Biochemist: Which surface of the target does this binder cover? The target is a bacterial YhcH/YjgK/YiaL family protein, paired with a 63-residue minibinder.

Target: MIYDKLENIGRYKGMNKHLDTAIDYILHNDLSSLPSGRTELDGDNVYINVMEAAAGPLETRKYEIHKKYMDIQIDLAGTEAIHTGDMSAMSIESYDAASDFGSVQCPDLASCTIGPGNFILCMAEEPHKPGIAVSDDIRLKKCVFKVHI

Starting binder: GEKKEYVNVVVRFNGDHIAKLVISRKLFEKYFGVEDLDDEEVKQYILEFLRRNEKPSDKLELV

Computed backbone of the complex, before any changes:
């Protein structure tokens, strides 16, 4: 995983062509103007999901995994913690290839607090546990870039 | 040199800004197309990669 200020995301260009497309969009566009739901930048190769969500207690959150997509997770409003897990010790509980979504059990590896002005990049195959409440204000507006490997 | 399952890289930017990278060795080799680096060589590779994309006025240091 990579955690940094959103303004610095240009440092990470050159890792993957589809990631470069997402990074260029972030650097040149106002994310707060995006509509809720899916916006396609390059069909299924690069798209954005904007949604409202609620953070919850750590014990209610589960590790998820993607095999085909990287995630750039950005909070347009609200603050959450995200844990990343040890993929070398994970046990896959379920995986749906059509949605590229799975549930896993794994040990904790790292934690980041994200809010407006930060991002976390989760690589494909990296287990992550988003939506962990850090305060009584659990309301989130999320902007998640899906970046095909 | 040592080759851990995960390489932790913390980078200080101009003395006050921190970026954090926690990268699987397997994924590092996949995304960067490089093999047979020890942990310190991976950290230096990542630092050099970040420097080539930074603004000319910026200073990046391993923490």
């Amino acid at each position: 995983m990579i955690y940094d200020k959103l303004e610095n995301i240009g440092r990470y260009k050159g890792m993957n062509k589809h990631l470069d497309t997402a990074i260029d969009y972030i650097l040149h566009n106002d994310l707060s103007s995006l509509p809720s739901g899916r916006t396609e930048l390059d069909g299924d190769n690069v798209y954005i999901n904007v949604m409202e969500a609620a953070a919850g207690p750590l014990e209610t959150r589960k590790y998820e995994i993607h095999k085909k997509y990287m995630d750039i997770q950005i909070d347009l409003a609200g603050t959450e913690a995200i844990h990343t897990g040890d993929m070398s010790a994970m046990s896959i509980e379920s995986y749906d290839a059509a949605s590229d979504f799975g549930s896993v059990q794994c040990p904790d590896l790292a934690s980041c607090t994200i809010g407006p002005g930060n991002f976390i990049l989760c690589m494909a195959e990296e287990p992550h546990k988003p939506g962990i409440a850090v305060s009584d204000d659990i309301r989130l507006k999320k902007c998640v870039f899906k970046v095909h490997i | 040199g040592e080759k851990k399952e995960y390489v932790n890289v913390v980078v200080r930017f101009n003395g006050d800004h921190i970026a954090k990278l926690v990268i699987s060795r397997k994924l590092f080799e996949k995304y960067f197309g490089v093999e047979d680096l020890d942990d310190e060589e991976v950290k230096q590779y990542i630092l050099e990669f970040l420097r080539r994309n930074e603004k000319p006025s910026d200073k990046l240091e391993l923490v």

Structural biologist: It covers the target's first strand, the helix and loop from N8 to M15, and a patch around M87, M123 and E125. The binder's second strand pairs with that target strand, while its two helices lie over the neighbouring surface. All the structures and outcomes here are computed, and none is measured.

Biochemist: The starting design is our reference until a variant beats it. What does the first round, F49N, do?

Structural biologist: F49, in the binder's second helix, rests against the target's Y12, G14 and M15. Predicted affinity falls with this swap. Asparagine keeps the M15 contact and hydrogen-bonds to the target backbone at R11 and K13, but those bonds apparently cannot replace the ring's broad packing.

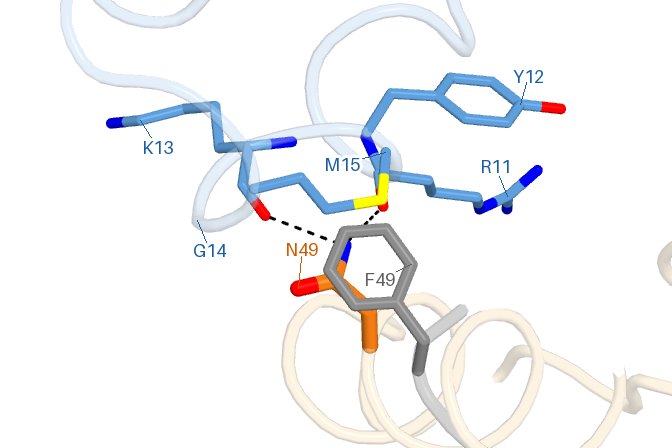
F49N beside target residues R11 to M15, with the old side chain gray, the new one orange and the target blue. Throughout, dashed lines are the polar contacts of just the one model drawn; the text goes by what most predictions agree on, which may be fewer bonds.

Biochemist: What about E54S?

Structural biologist: E54 sits in a binder loop and has no consistent target partner. Predicted affinity rises, and this variant becomes the reference. Serine only grazes the target's R11, so the contacts explain little, though a smaller residue may fit more easily there.

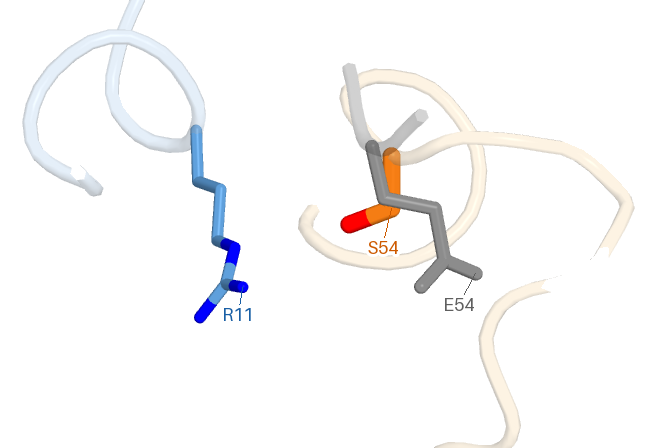
E54S near the target's R11.

Biochemist: How does I23A+L27E+Y31F fare?

Structural biologist: I23, on the second strand, brushes the target's M1. In the first helix, L27 meets target M87, M123 and E126, and Y31 meets M70 and M123. The combination sends predicted affinity sharply down. Glutamate retains only M123, phenylalanine touches M15 and M123, and alanine skims E126. A negative charge among methionines and near target glutamates is a plausible cost, but no swap can be blamed alone.

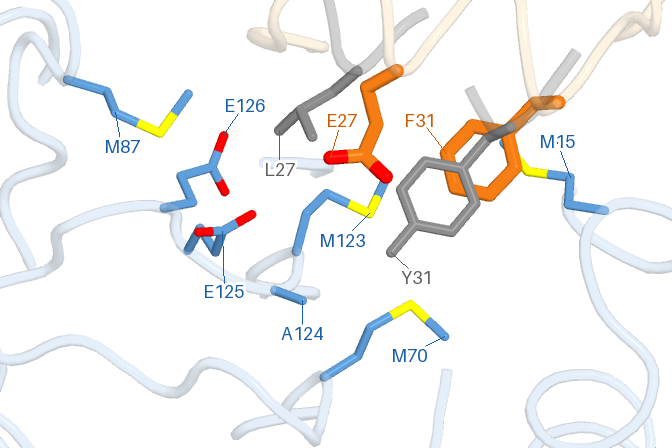
Y31F and L27E among target residues including M70, M87, M123 and E126.

Biochemist: And Y31R on its own?

Structural biologist: It removes the ring lying against target M70 and M123, and predicted affinity falls steeply. Arginine hydrogen-bonds to the backbone of target G14 and leaves both methionines. Their flexible, nonpolar side chains probably suit an aromatic face much better than a charged group.

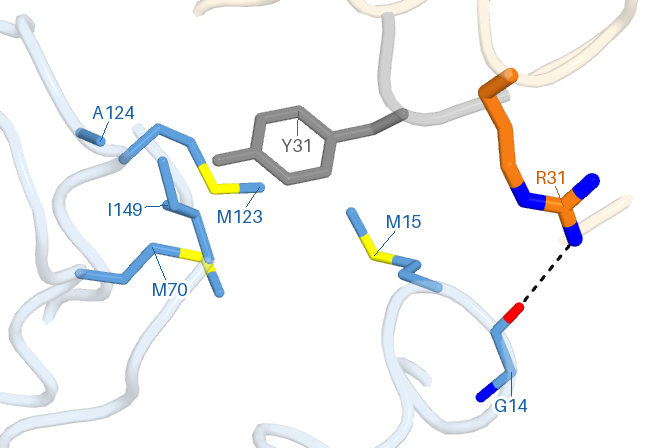
Y31R with target residues including G14, M15, M70 and M123.

Biochemist: What happens with A19M?

Structural biologist: A19, on the second strand, touches the target's D4. Predicted affinity is about level, so alanine stays. Methionine also reaches target Y12, while the binder's K20 loses contact with target M1. The extra reach may be offset by the cost of ordering a flexible side chain.

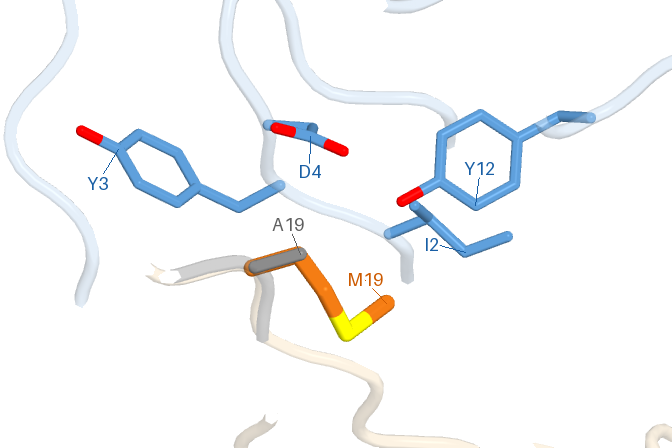
A19M beside the target's I2, Y3, D4 and Y12.

Biochemist: What does F13I bring?

Structural biologist: F13, on the binder's first strand, leans on target R11. Here predicted affinity rises, and F13I joins E54S in the reference. Isoleucine still touches R11, and binder A19 loosens from target D4. No added contact explains the gain, although beta-branched residues generally favor strands, which might help.

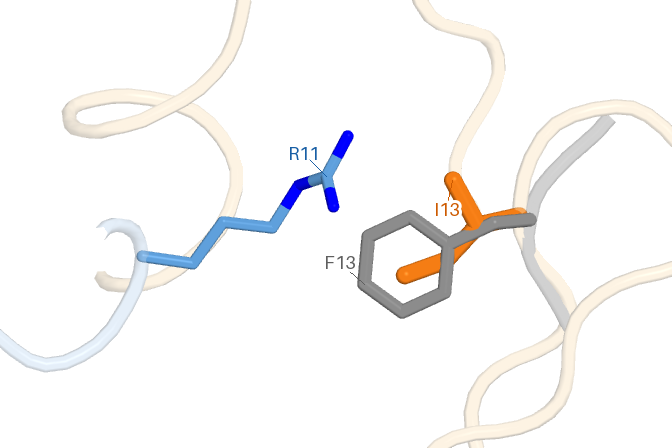
F13I next to the target's R11.

Biochemist: How about I46M?

Structural biologist: I46 lies in the second helix without a lasting target contact. The swap leaves predicted affinity essentially unchanged and is not kept. Methionine reaches target Y12, but binder K20 and V22 lose their packing against target M1, so the changes may cancel.

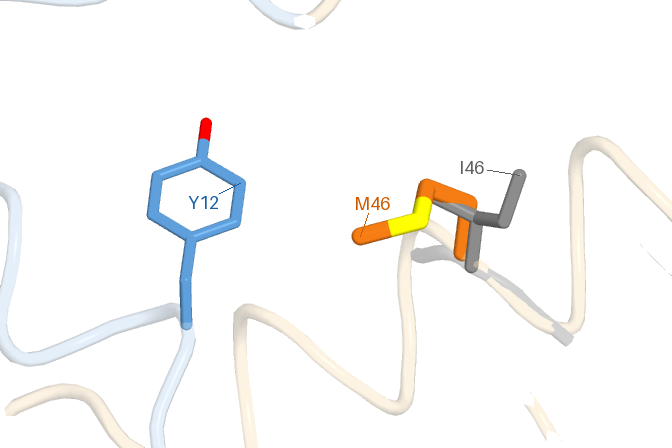
I46M near the target's Y12.

Biochemist: And I23L, back on the second strand?

Structural biologist: I23 has only a glancing contact with target M1. Predicted affinity holds steady, and the reference stands. Leucine settles against target M1 and M123, which suggests that fuller packing here adds little.

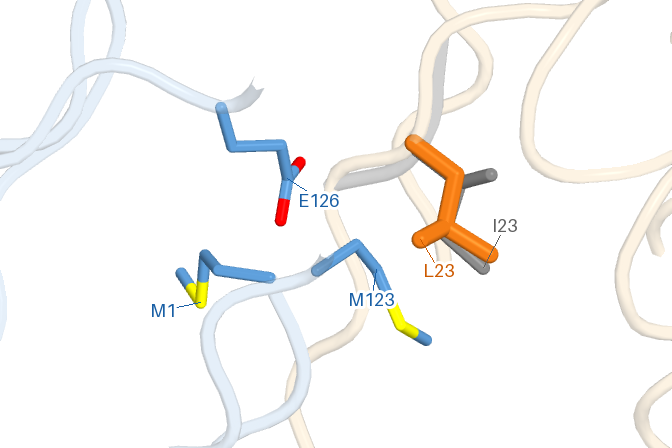
I23L with the target's M1, M123 and E126.

Biochemist: What comes of K20E+L27I+Y31F?

Structural biologist: K20 lies against target M1 and Y3 and pairs with Y3 through the backbone. L27 touches target M87 and E126, while Y31 meets M70 and M123 and hydrogen-bonds to the backbone of A124. Predicted affinity falls. The strand pairing survives, and both helix positions stay well packed, but position 20 loses its packing and phenylalanine lacks the hydroxyl for A124. Either loss could matter, as could the branched isoleucine in a helix.

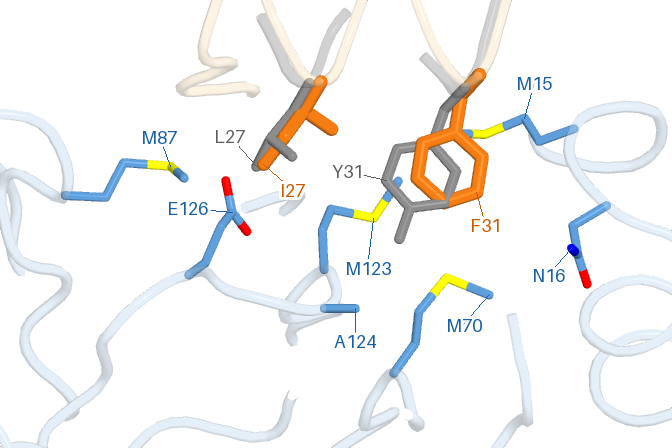
Y31F and L27I amid target residues including M70, M87, M123 and A124.

Biochemist: Where does I13V+A19E+L50G land?

Structural biologist: I13 touches target R11, and A19 skims Y3, D4 and Y12. L50, in the second helix, rests on target R11 and Y12. There is a large fall in predicted affinity, and the binder cannot be placed reliably, so its new contacts are unknown. Glycine could loosen the helix and glutamate could repel target D4, but the effects cannot be separated.

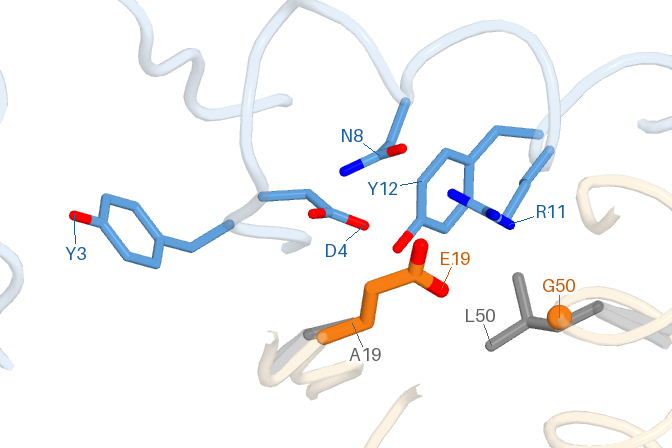
A19E and L50G, overlaid on the earlier design's pose, with target Y3, D4, N8, R11 and Y12.

Biochemist: What does L21F do?

Structural biologist: L21, on the second strand, sits against target I2. Predicted affinity hardly moves, so leucine remains. The ring keeps I2 and adds Y12, but the binder loses packing at target M1 and a backbone hydrogen bond at target K13. It looks like an even trade.

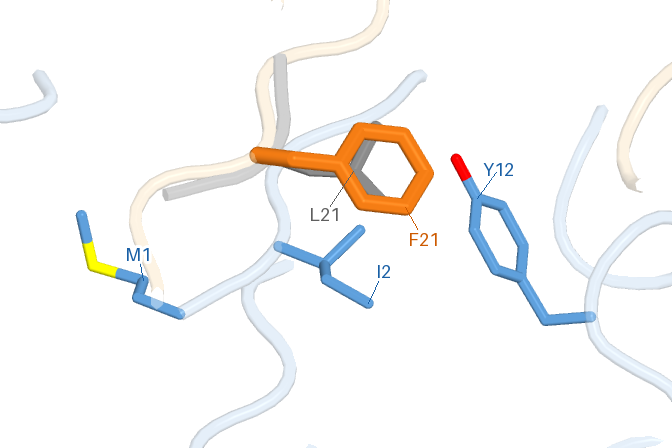
L21F beside the target's M1, I2 and Y12.

Biochemist: And as part of Y6F+L21F+F32I?

Structural biologist: Y6, on the first strand, contacts target D86 and L109 and hydrogen-bonds to the backbone of M87. L21 meets target I2, and F32, in the first helix, meets target M15. Predicted affinity falls a long way. F6 keeps its packing without the hydrogen bond, F21 again adds Y12, and I32 makes no steady contact. Since L21F alone is neutral, the other swaps are likelier causes, separately or together.

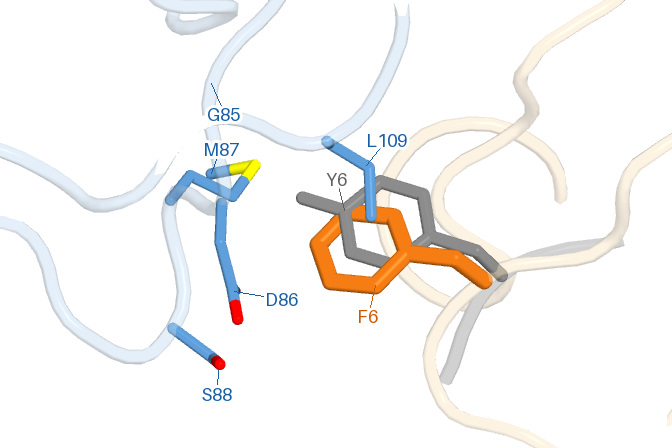
Y6F with target residues including D86, M87 and L109.

Biochemist: What is the effect of S54Q?

Structural biologist: In the current reference, this loop serine hydrogen-bonds to target R11. Predicted affinity falls sharply. Glutamine makes only faint contact with R11. Serine outperforms both glutamate and glutamine, so a short side chain seems to matter more than charge.

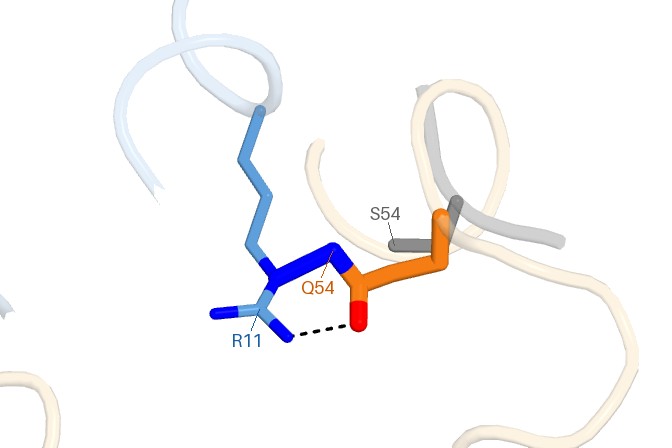
S54Q near the target's R11.

Biochemist: How does Y31R behave in this reference?

Structural biologist: The tyrosine contacts target M70 and M123 and bonds to the backbone of A124. Once more, the fall in predicted affinity is large. Arginine turns to target G14 and M15, while binder K30 loses its salt bridge to target E125 and binder F32 leaves M15. New backbone hydrogen bonds again seem a poor substitute for aromatic packing.

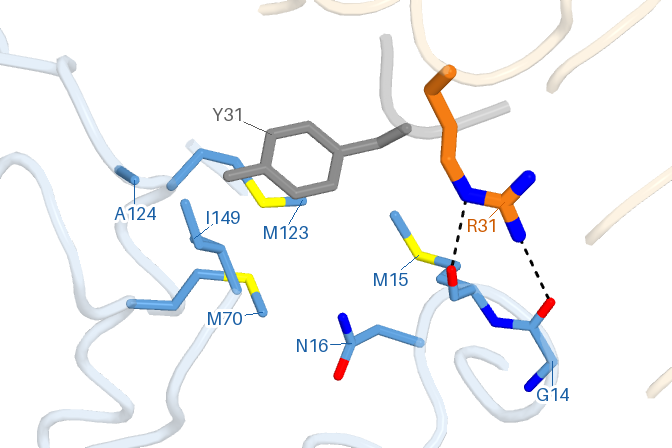
Y31R among target residues including G14, M15, M70, M123 and A124.

Biochemist: What about V11I+I18D+I46M?

Structural biologist: V11, on the first strand, and I46 have no stable target contacts, and I18, on the second strand, grazes target D4. Predicted affinity rises, so all three swaps enter the reference. I11 and M46 make no steady contact, and D18 just brushes target Y3. Binder A19 regains target D4, while some packing against target R11 and M1 disappears. The contacts don't explain the gain, which might come from the binder's own fold.

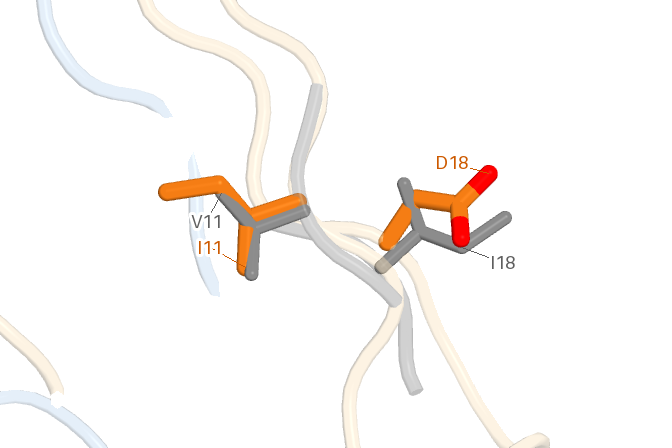
I18D and V11I on the binder, with no target residue close enough to draw.

Biochemist: And E5W?

Structural biologist: E5, in a binder loop, hydrogen-bonds to target S88 and sits near the like-charged D86. Predicted affinity stays about the same, and glutamate is retained. Tryptophan lies against target M87 and S88, so new packing and relief from repulsion may simply balance the lost hydrogen bond.

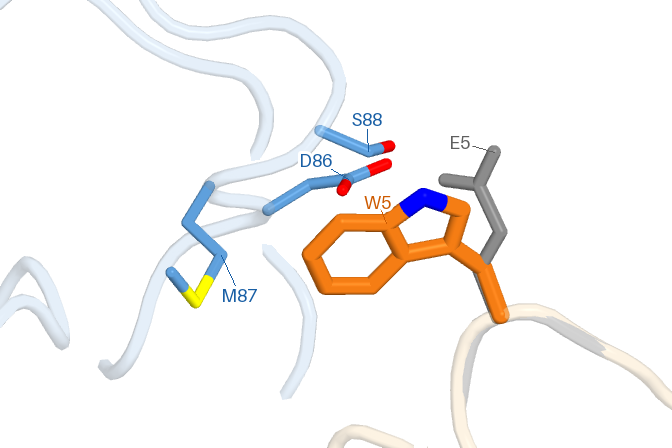
E5W beside the target's D86, M87 and S88.

Biochemist: Which design comes out best overall?

Structural biologist: The one carrying V11I+F13I+I18D+I46M+E54S. Its predicted affinity is far above that of the start, and its interface is modelled with confidence.

Final binder: GEKKEYVNVVIRINGDHDAKLVISRKLFEKYFGVEDLDDEEVKQYMLEFLRRNSKPSDKLELV

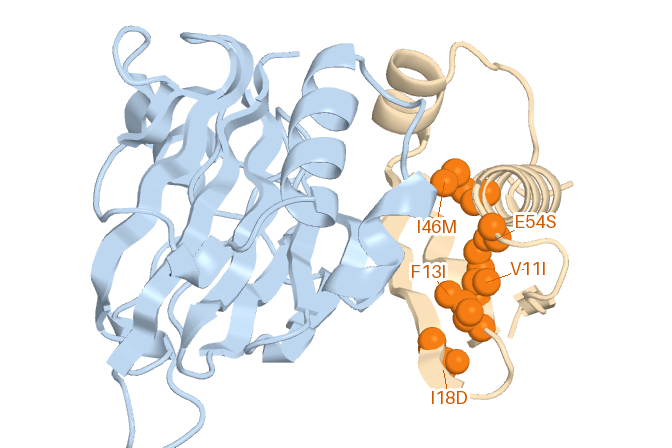
The whole final complex, with the target pale blue, the binder pale orange and side chains that differ from the start as orange spheres.

Biochemist: So what does this target want from a binder?

Structural biologist: The predictions favor a paired strand flanked by nonpolar packing. Binder K20 and V22 make backbone hydrogen bonds with target Y3 and M1, and L21 covers target I2. Aromatic rings suit the target's methionines, with Y31 against M70 and M123, and F49 against M15 and its neighbours Y12 and G14. Single swaps support both of those positions. The binder's Y6, with its hydroxyl, and the nonpolar L27, F32 and L50 also look worth keeping, though that evidence comes from combined swaps.

Around this core, the models place binder K30 against target E125, and N53 against the target backbone at R11 and K13. Near R11, they prefer a small serine at binder position 54 and isoleucine over phenylalanine at 13.

They disfavor trading the rings at 31 or 49 for polar side chains, lengthening residue 54 and, less certainly, putting a charge at 27 or glycine at 50. Extra nonpolar contact from binder positions 5, 19, 21, 23 or 46 brings no clear predicted gain on its own.